The target is an HK97 gp10 family phage protein from Bacillota, or possibly one domain of it. Its binding site combines an exposed strand edge with a largely hydrophobic surface on the helices near its two ends.

Target sequence: MNDFASELARELQRYANVVEEELIEAQEEVADIAVDKLKQDSPKKTGGYRKGWRKKKEGNSVIVHNTKGQLTHLLENGHAKAGGGRVPAQVHIRPVEEYVINELPRRIERALE

Starting minibinder, 63 residues: QSSSFYLRFNLKSGLFSAMNPEIPLEGKKRIIDALAKRGPEGAILAEKLRKAMEENPEEFEKQ

Predicted starting complex, target first:
Amino acid sequence: MNDFASELARELQRYANVVEEELIEAQEEVADIAVDKLKQDSPKKTGGYRKGWRKKKEGNSVIVHNTKGQLTHLLENGHAKAGGGRVPAQVHIRPVEEYVINELPRRIERALE
Amino acid sequence: QSSSFYLRFNLKSGLFSAMNPEIPLEGKKRIIDALAKRGPEGAILAEKLRKAMEENPEEFEKQ
């Protein structure tokens, strides 16, 4: 299986170079929408956290991240308080991840048409 | 810095979404069907992807 998957990946990569610009545009568009959704849906009471969402190109990848990244896990999953008790989860990332996972194939399909 | 990454798209892996376990099967089929319409090379790759999914489902469907 590993040889087969590696061979297929190389063939896809060669073909992707032919349509590279269209794929980049599709990914950039989805990333832009993801940033906007995160800014709208992030917890508002945590300083400037919701304004910290950024899009970044890293090689051939588009990365969506927060400049206050150390807070993301604490807010998304909740955390224990030092004095006891718990701060509950404030889910805001997972719904955007699900949007991206479902929307990106549609955008890639369009780019290939 | 890198630990703050929550959504990552690999531009070169746009077509690799057909092989990405995180992508729903319906989305994989959309990409494969579109690839199938991109001429002889696309059709060959689409068929290879379809056969790979049929023969090795664990590589394409995780979690």

All structures and binding outcomes here are computed predictions, and none has been checked by experiment.

In the starting design, the binder's strand pairs with the target strand at V62 and V64, while its three helices lie against target residues including L8, L12, Y15, P105 and L112. Each mutation is made in the binder, on the best design so far, called the running best.

## Mutant 1: G27F

Consider G27F, which is predicted to hurt binding. G27, in the binder's second helix, only grazes target P105. With phenylalanine there, the complex cannot be modelled reliably. A plausible inference is that the helix approaches the target too closely to leave room for a ring. Glycine stays.

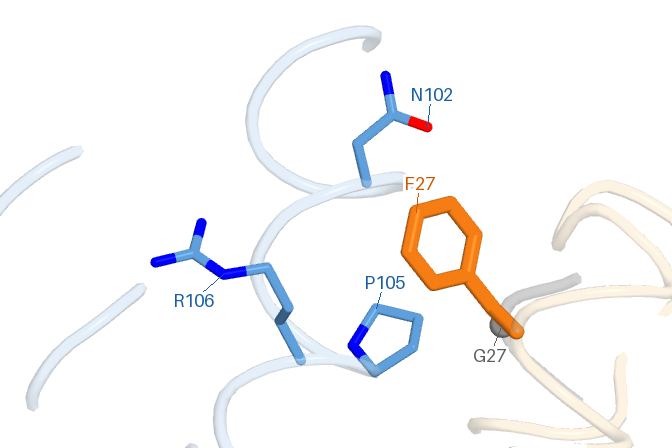
G27F near target N102, P105 and R106, with the old side chain in gray, the new one in orange and target residues in blue. Throughout, dashed lines are the polar contacts of just the one model drawn; some don't hold up in repeat predictions, and the text doesn't count them.

## Mutant 2: R30K and A34S

For R30K with A34S, predicted affinity goes down. In the second helix, R30 forms a salt bridge with target E109 despite lying near the target's positive R106, and A34 rests against target E109 and L112. The mutant has no dependable placement. Lysine may bridge less well, or serine may suit the nonpolar contact poorly, but the effects cannot be separated. Neither is kept.

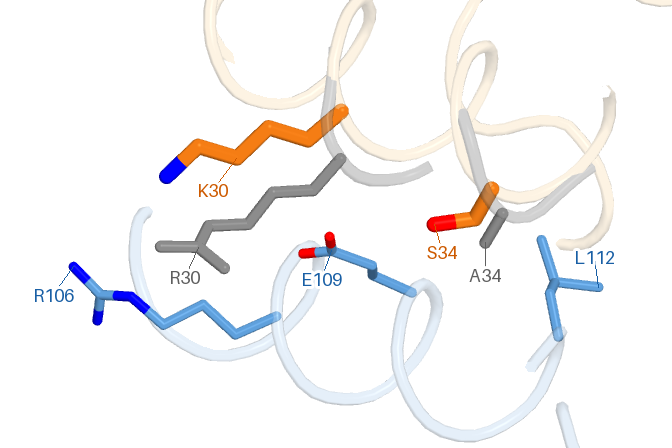
R30K and A34S with target R106, E109 and L112.

## Mutant 3: A52G

Against the running best, A52G likely wins on predicted binding. In the third helix, alanine contacts target F4, which glycine hardly reaches. Elsewhere, binder L15 gains target L23, while binder L11 and P24 lose packing against target Q27 and I101, respectively. Removing the methyl group may let the binder settle differently, though the contacts do not clearly explain the gain. A52G is carried forward.

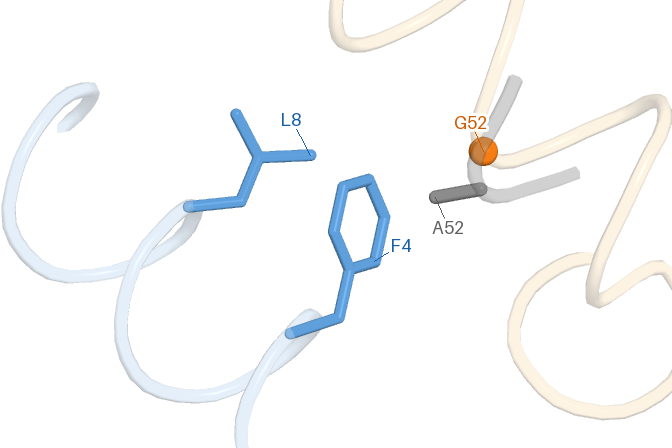
A52G beside target F4 and L8.

## Mutant 4: L15F

The binder with L15F is predicted to bind more weakly than the running best. Leucine, in the first helix, meets target Y15, A16 and L23. Phenylalanine keeps these and adds L12, V19 and L112, but binder R8 and L11 lose contact with target S61. The larger ring may fit only by displacing the binder along the target strand, so touching more residues need not help. Leucine stays.

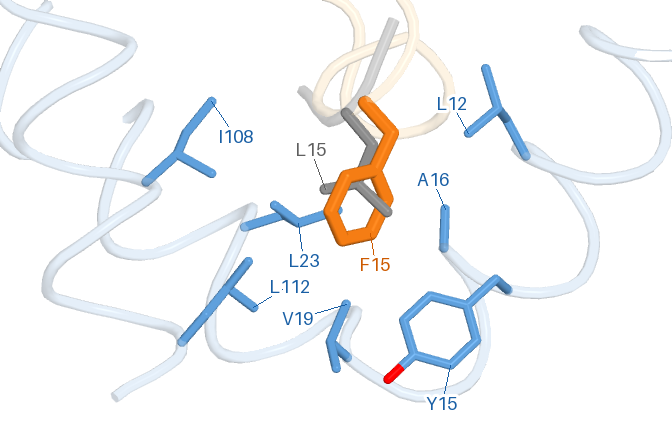
L15F among target L12, Y15, A16, V19, L23, I108 and L112.

## Mutant 5: R8S

In silico, R8S should lower affinity for the target. From the binder's strand, arginine forms a salt bridge with target E58 and lies across S61 and I63. Serine just brushes I63. Being short and neutral, it probably replaces neither the charge pairing nor the packing, and it is set aside.

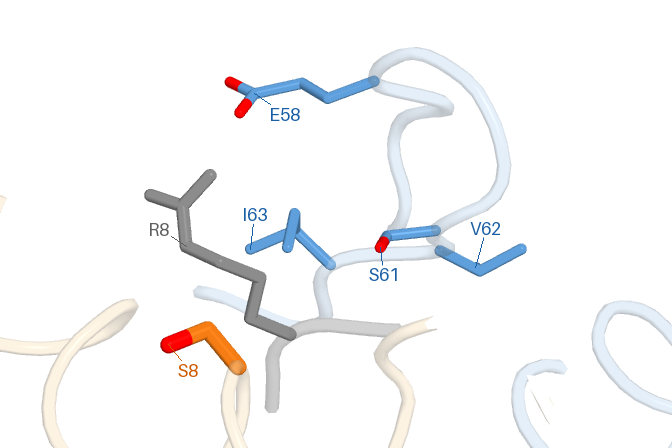
R8S opposite target E58, S61, V62 and I63.

## Mutant 6: R38K

Now take R38K, which is predicted to hurt binding severely. From the loop after the second helix, R38 hydrogen bonds to target Y15 and to the backbone of target L112. The lysine mutant yields no trustworthy complex. Since the charge is preserved, the loss suggests a need for arginine's broad guanidinium group, which can serve both partners at once. Arginine stays.

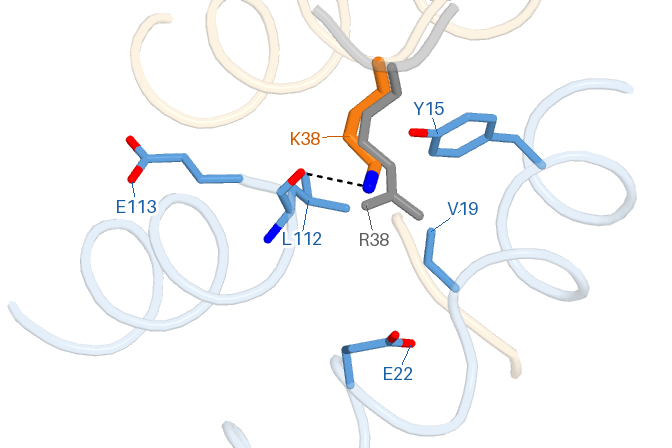
R38K with target Y15, V19, E22, L112 and E113.

## Mutant 7: L15V

With L15V, computed affinity falls. Leucine's contacts with target Y15, A16 and L23 give way to valine's contact with L12. Valine is shorter and branches next to the backbone, which generally suits a helix less well. Together with L15F, this suggests that the patch prefers leucine's intermediate size and shape. The running best is unchanged.

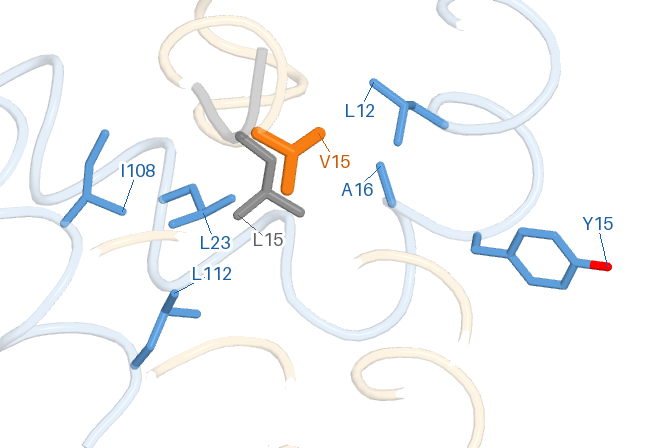
L15V among target L12, Y15, A16, L23, I108 and L112.

## Mutant 8: I31W

Against the running best, I31W likely loses by a wide margin on predicted binding. Isoleucine extends from the second helix onto target P105 and I108, a match of nonpolar surfaces. No reliable bound arrangement emerges with tryptophan, whose indole is presumably too bulky for the space between the helices. Isoleucine stays.

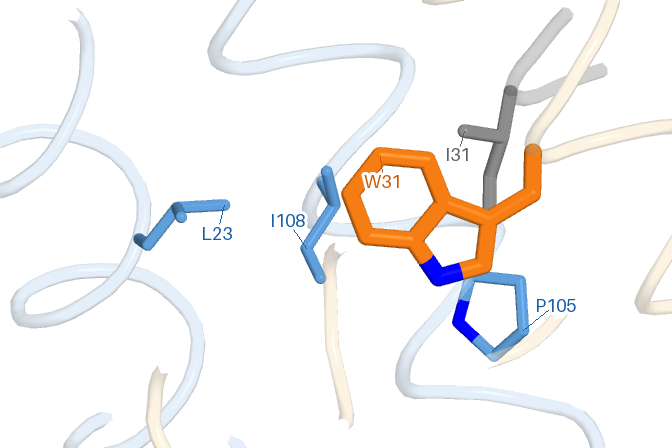
I31W with target L23, P105 and I108.

## Mutant 9: S2N

The binder with S2N is predicted to bind about as well as the running best. Neither residue makes a lasting target contact from this loop at the amino terminus, so exchanging one small polar group for another plausibly matters little. The mutation is not adopted.

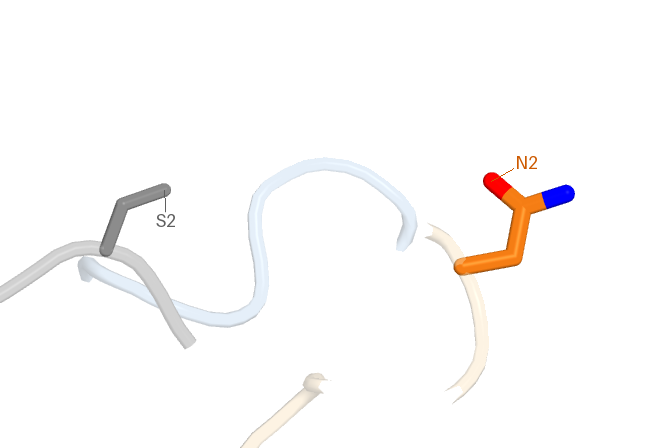
S2N, with the old binder laid onto the new pose and no target residue close enough to draw.

## Mutant 10: E22F

In silico, E22F should reduce affinity. Glutamate and phenylalanine both merely skim target I101 from this loop, so the ring finds little to bury itself against. Binder P24 regains target I101, but binder R8 loses its salt bridge to target E58, a distant change that may contribute to the decline. Glutamate stays.

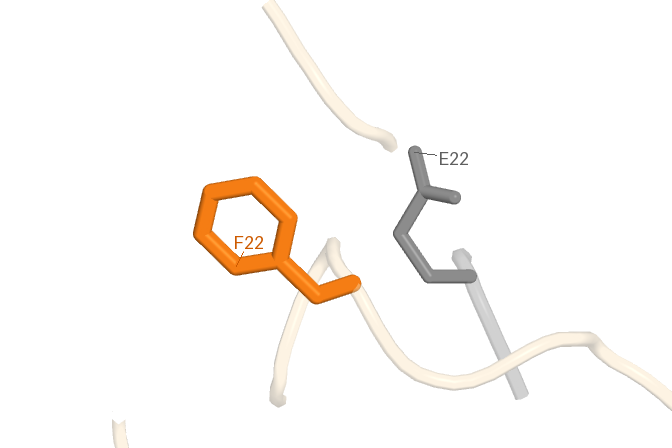
E22F, with no target residue near enough to be shown.

## Mutant 11: F5L and F16I

Consider F5L with F16I, a pair predicted to hurt binding. F5, in the loop before the strand, contacts target L38, W53, I93 and E97, whereas leucine reaches only I63. In the first helix, isoleucine keeps F16's contacts with target A9 and L12 but loses Q13. Binder M19 also loses target A5, L8 and L12. Reduced hydrophobic packing is a likely cause, though neither mutation can be blamed alone. Both are dropped.

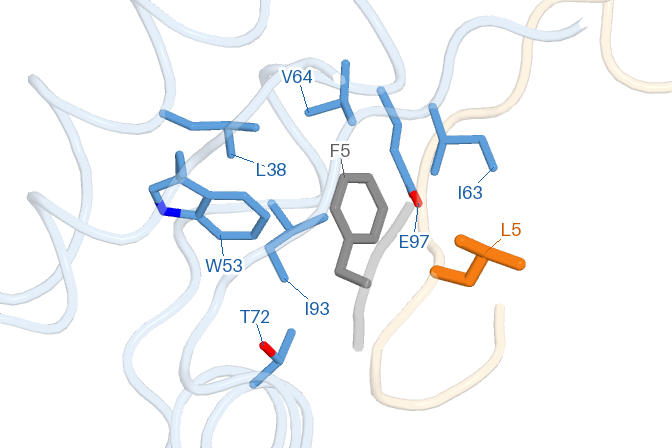
F5L with target L38, W53, I63, V64, T72, I93 and E97.

## Mutant 12: R8Q and E41R

For R8Q with E41R, predicted affinity drops sharply. Beforehand, binder R8 pairs with target E58, and E41 in the third helix lies against target Y15. The mutant cannot be placed with confidence. Glutamine removes the charge needed for the salt bridge, and the new arginine might repel binder R38, but their separate effects are unknown. Neither is kept.

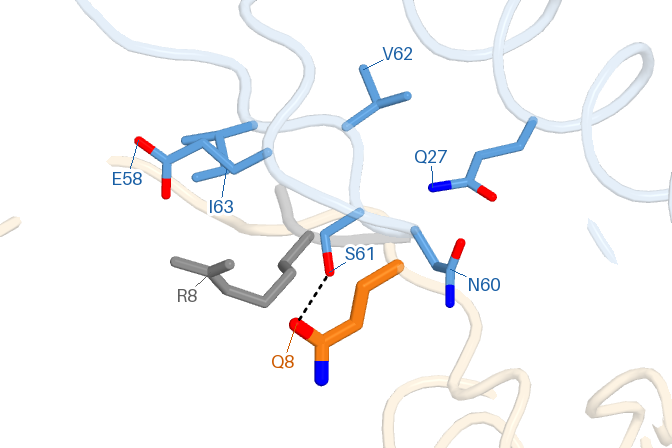
R8Q with target Q27, E58, N60, S61, V62 and I63.

## Mutant 13: G27S

Against the running best, G27S is expected to lose heavily on binding. Glycine lightly touches target P105, and the serine mutant gives no convincing complex. That such a small addition fares so badly suggests that this position tolerates hardly any side chain. Glycine is retained.

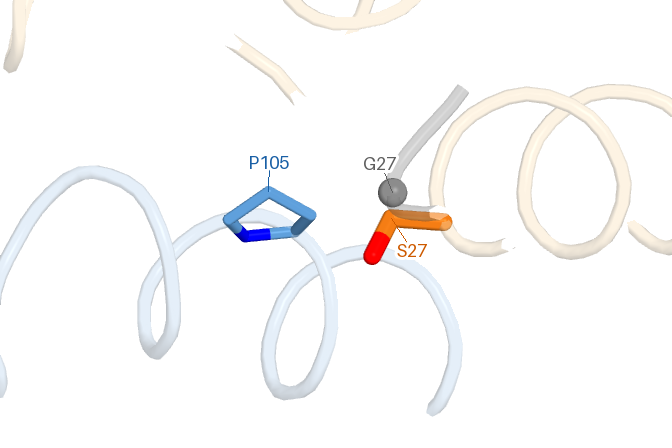
G27S beside target P105.

## Mutant 14: S13N and N56H

The binder with S13N and N56H is predicted to bind more strongly than the running best. Both positions lie in loops. S13 only brushes target Q13, A16, L23 and Q27, whereas N13 hydrogen bonds to target Q13 and makes a backbone hydrogen bond with target N60. N56 scarcely meets target N2 and F4, whereas H56 settles against F4.

Either firmer contact could explain the gain, which comes although binder R8 loses packing and binder F9 loses its backbone bond to target V62. Both mutations are carried forward.

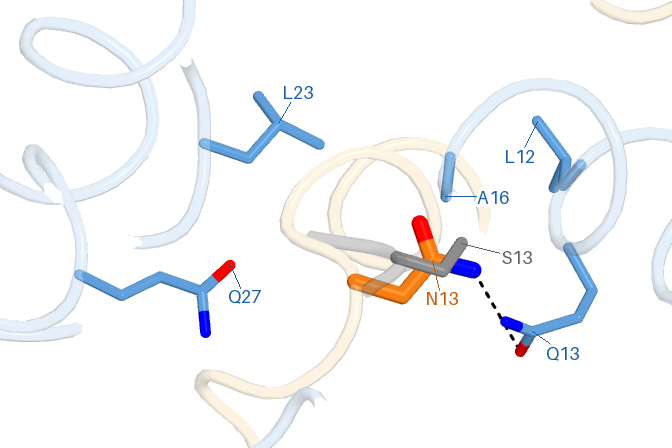
S13N among target L12, Q13, A16, L23 and Q27.

## Mutant 15: S17T

In silico, S17T should raise affinity for the target. Serine in the first helix hardly reaches target L104, while threonine contacts both L104 and I108. Its extra methyl group probably fills a small hydrophobic gap. Binder R8 recovers its packing and binder F9 its bond to target V62, although some contacts lapse, including that of binder F16 with target L12. S17T joins the running best.

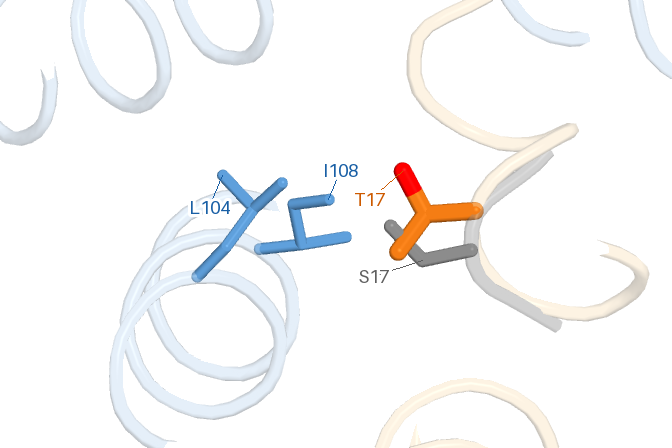
S17T against target L104 and I108.

## Mutant 16: G27N

Now take G27N, which is predicted to hurt binding greatly. Asparagine presses against target P105, which glycine only grazed, but binder R8, F9 and N13 lose packing against target S61, Q27 and Q13, respectively. The new side chain may act as a wedge that disturbs the wider interface. Glycine stays.

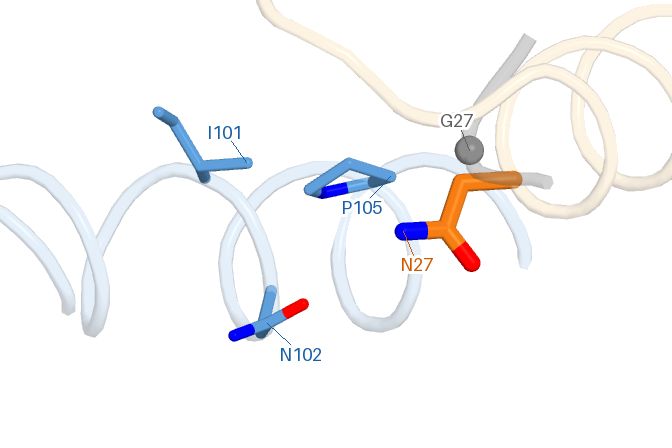
G27N near target I101, N102 and P105.

## Mutant 17: F16L

With F16L, computed affinity goes up. Both side chains contact target A9 from the first helix. Binder K12 gains a backbone hydrogen bond to target Q13, and binder L11 trades packing against target N60 for E28. Leucine may preserve the nonpolar contact while letting the adjacent loop adjust, though the local contacts alone do not explain the gain. The earlier F16I came with F5L and offers no clean comparison. F16L is kept.

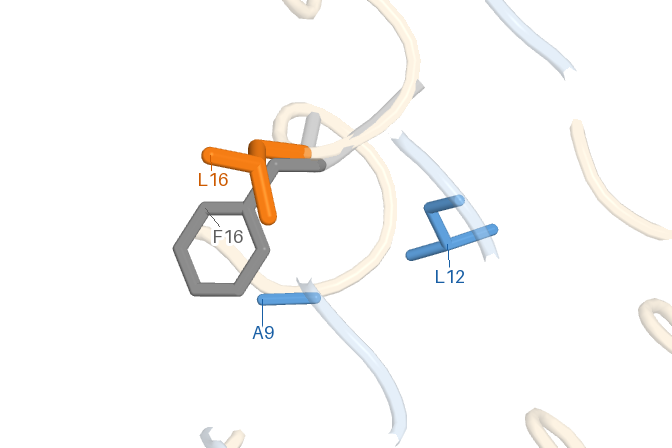
F16L beside target A9 and L12.

## The resulting design

The best design overall carries S13N, F16L, S17T, A52G and N56H. Its interface is modelled with confidence, and it is predicted to bind far better than the starting design.

Final sequence: QSSSFYLRFNLKNGLLTAMNPEIPLEGKKRIIDALAKRGPEGAILAEKLRKGMEEHPEEFEKQ

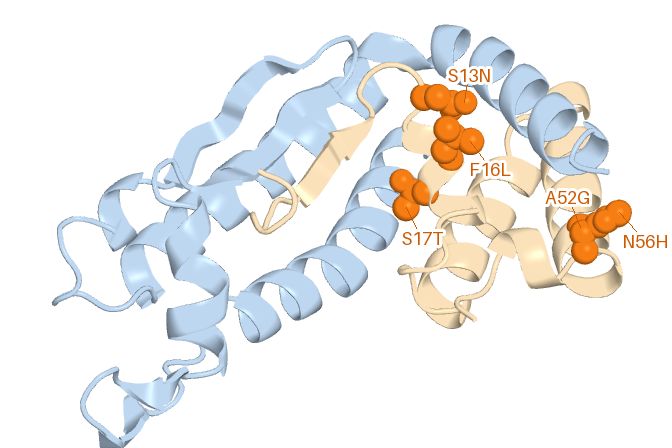
The whole final complex, with the target in pale blue, the binder in pale orange and the side chains that differ from the start as orange spheres.

Along the target's strand, the predictions favor backbone pairing from binder L7 and F9 to target V64 and V62, supported by an arginine at position 8 that reaches target E58. The best design also keeps the aromatic F5 and F9, which cover target W53 and I93, and V30 and V100, respectively.

Against the target's helices, the predictions favor nonpolar side chains of moderate size: leucine at binder positions 15 and 16 and isoleucine at 31, with threonine at 17 facing target L104 and I108. Binder M19, L45 and L49 add packing around target L12. Among polar contacts, arginine is favored at 38 for its hydrogen bonds to target Y15 and L112, and binder R30 and K48 maintain salt bridges to target E109 and E11. Glycine is preferred to alanine at 52, while N13 and H56 are supported only as a pair.

The predictions argue most strongly against adding a side chain at binder position 27, where all three replacements lose, against tryptophan at 31, against lysine at 38 and against combining R8Q with E41R. More generally, they disfavor a larger side chain whose new contacts come at the expense of the binder's fit along the target strand.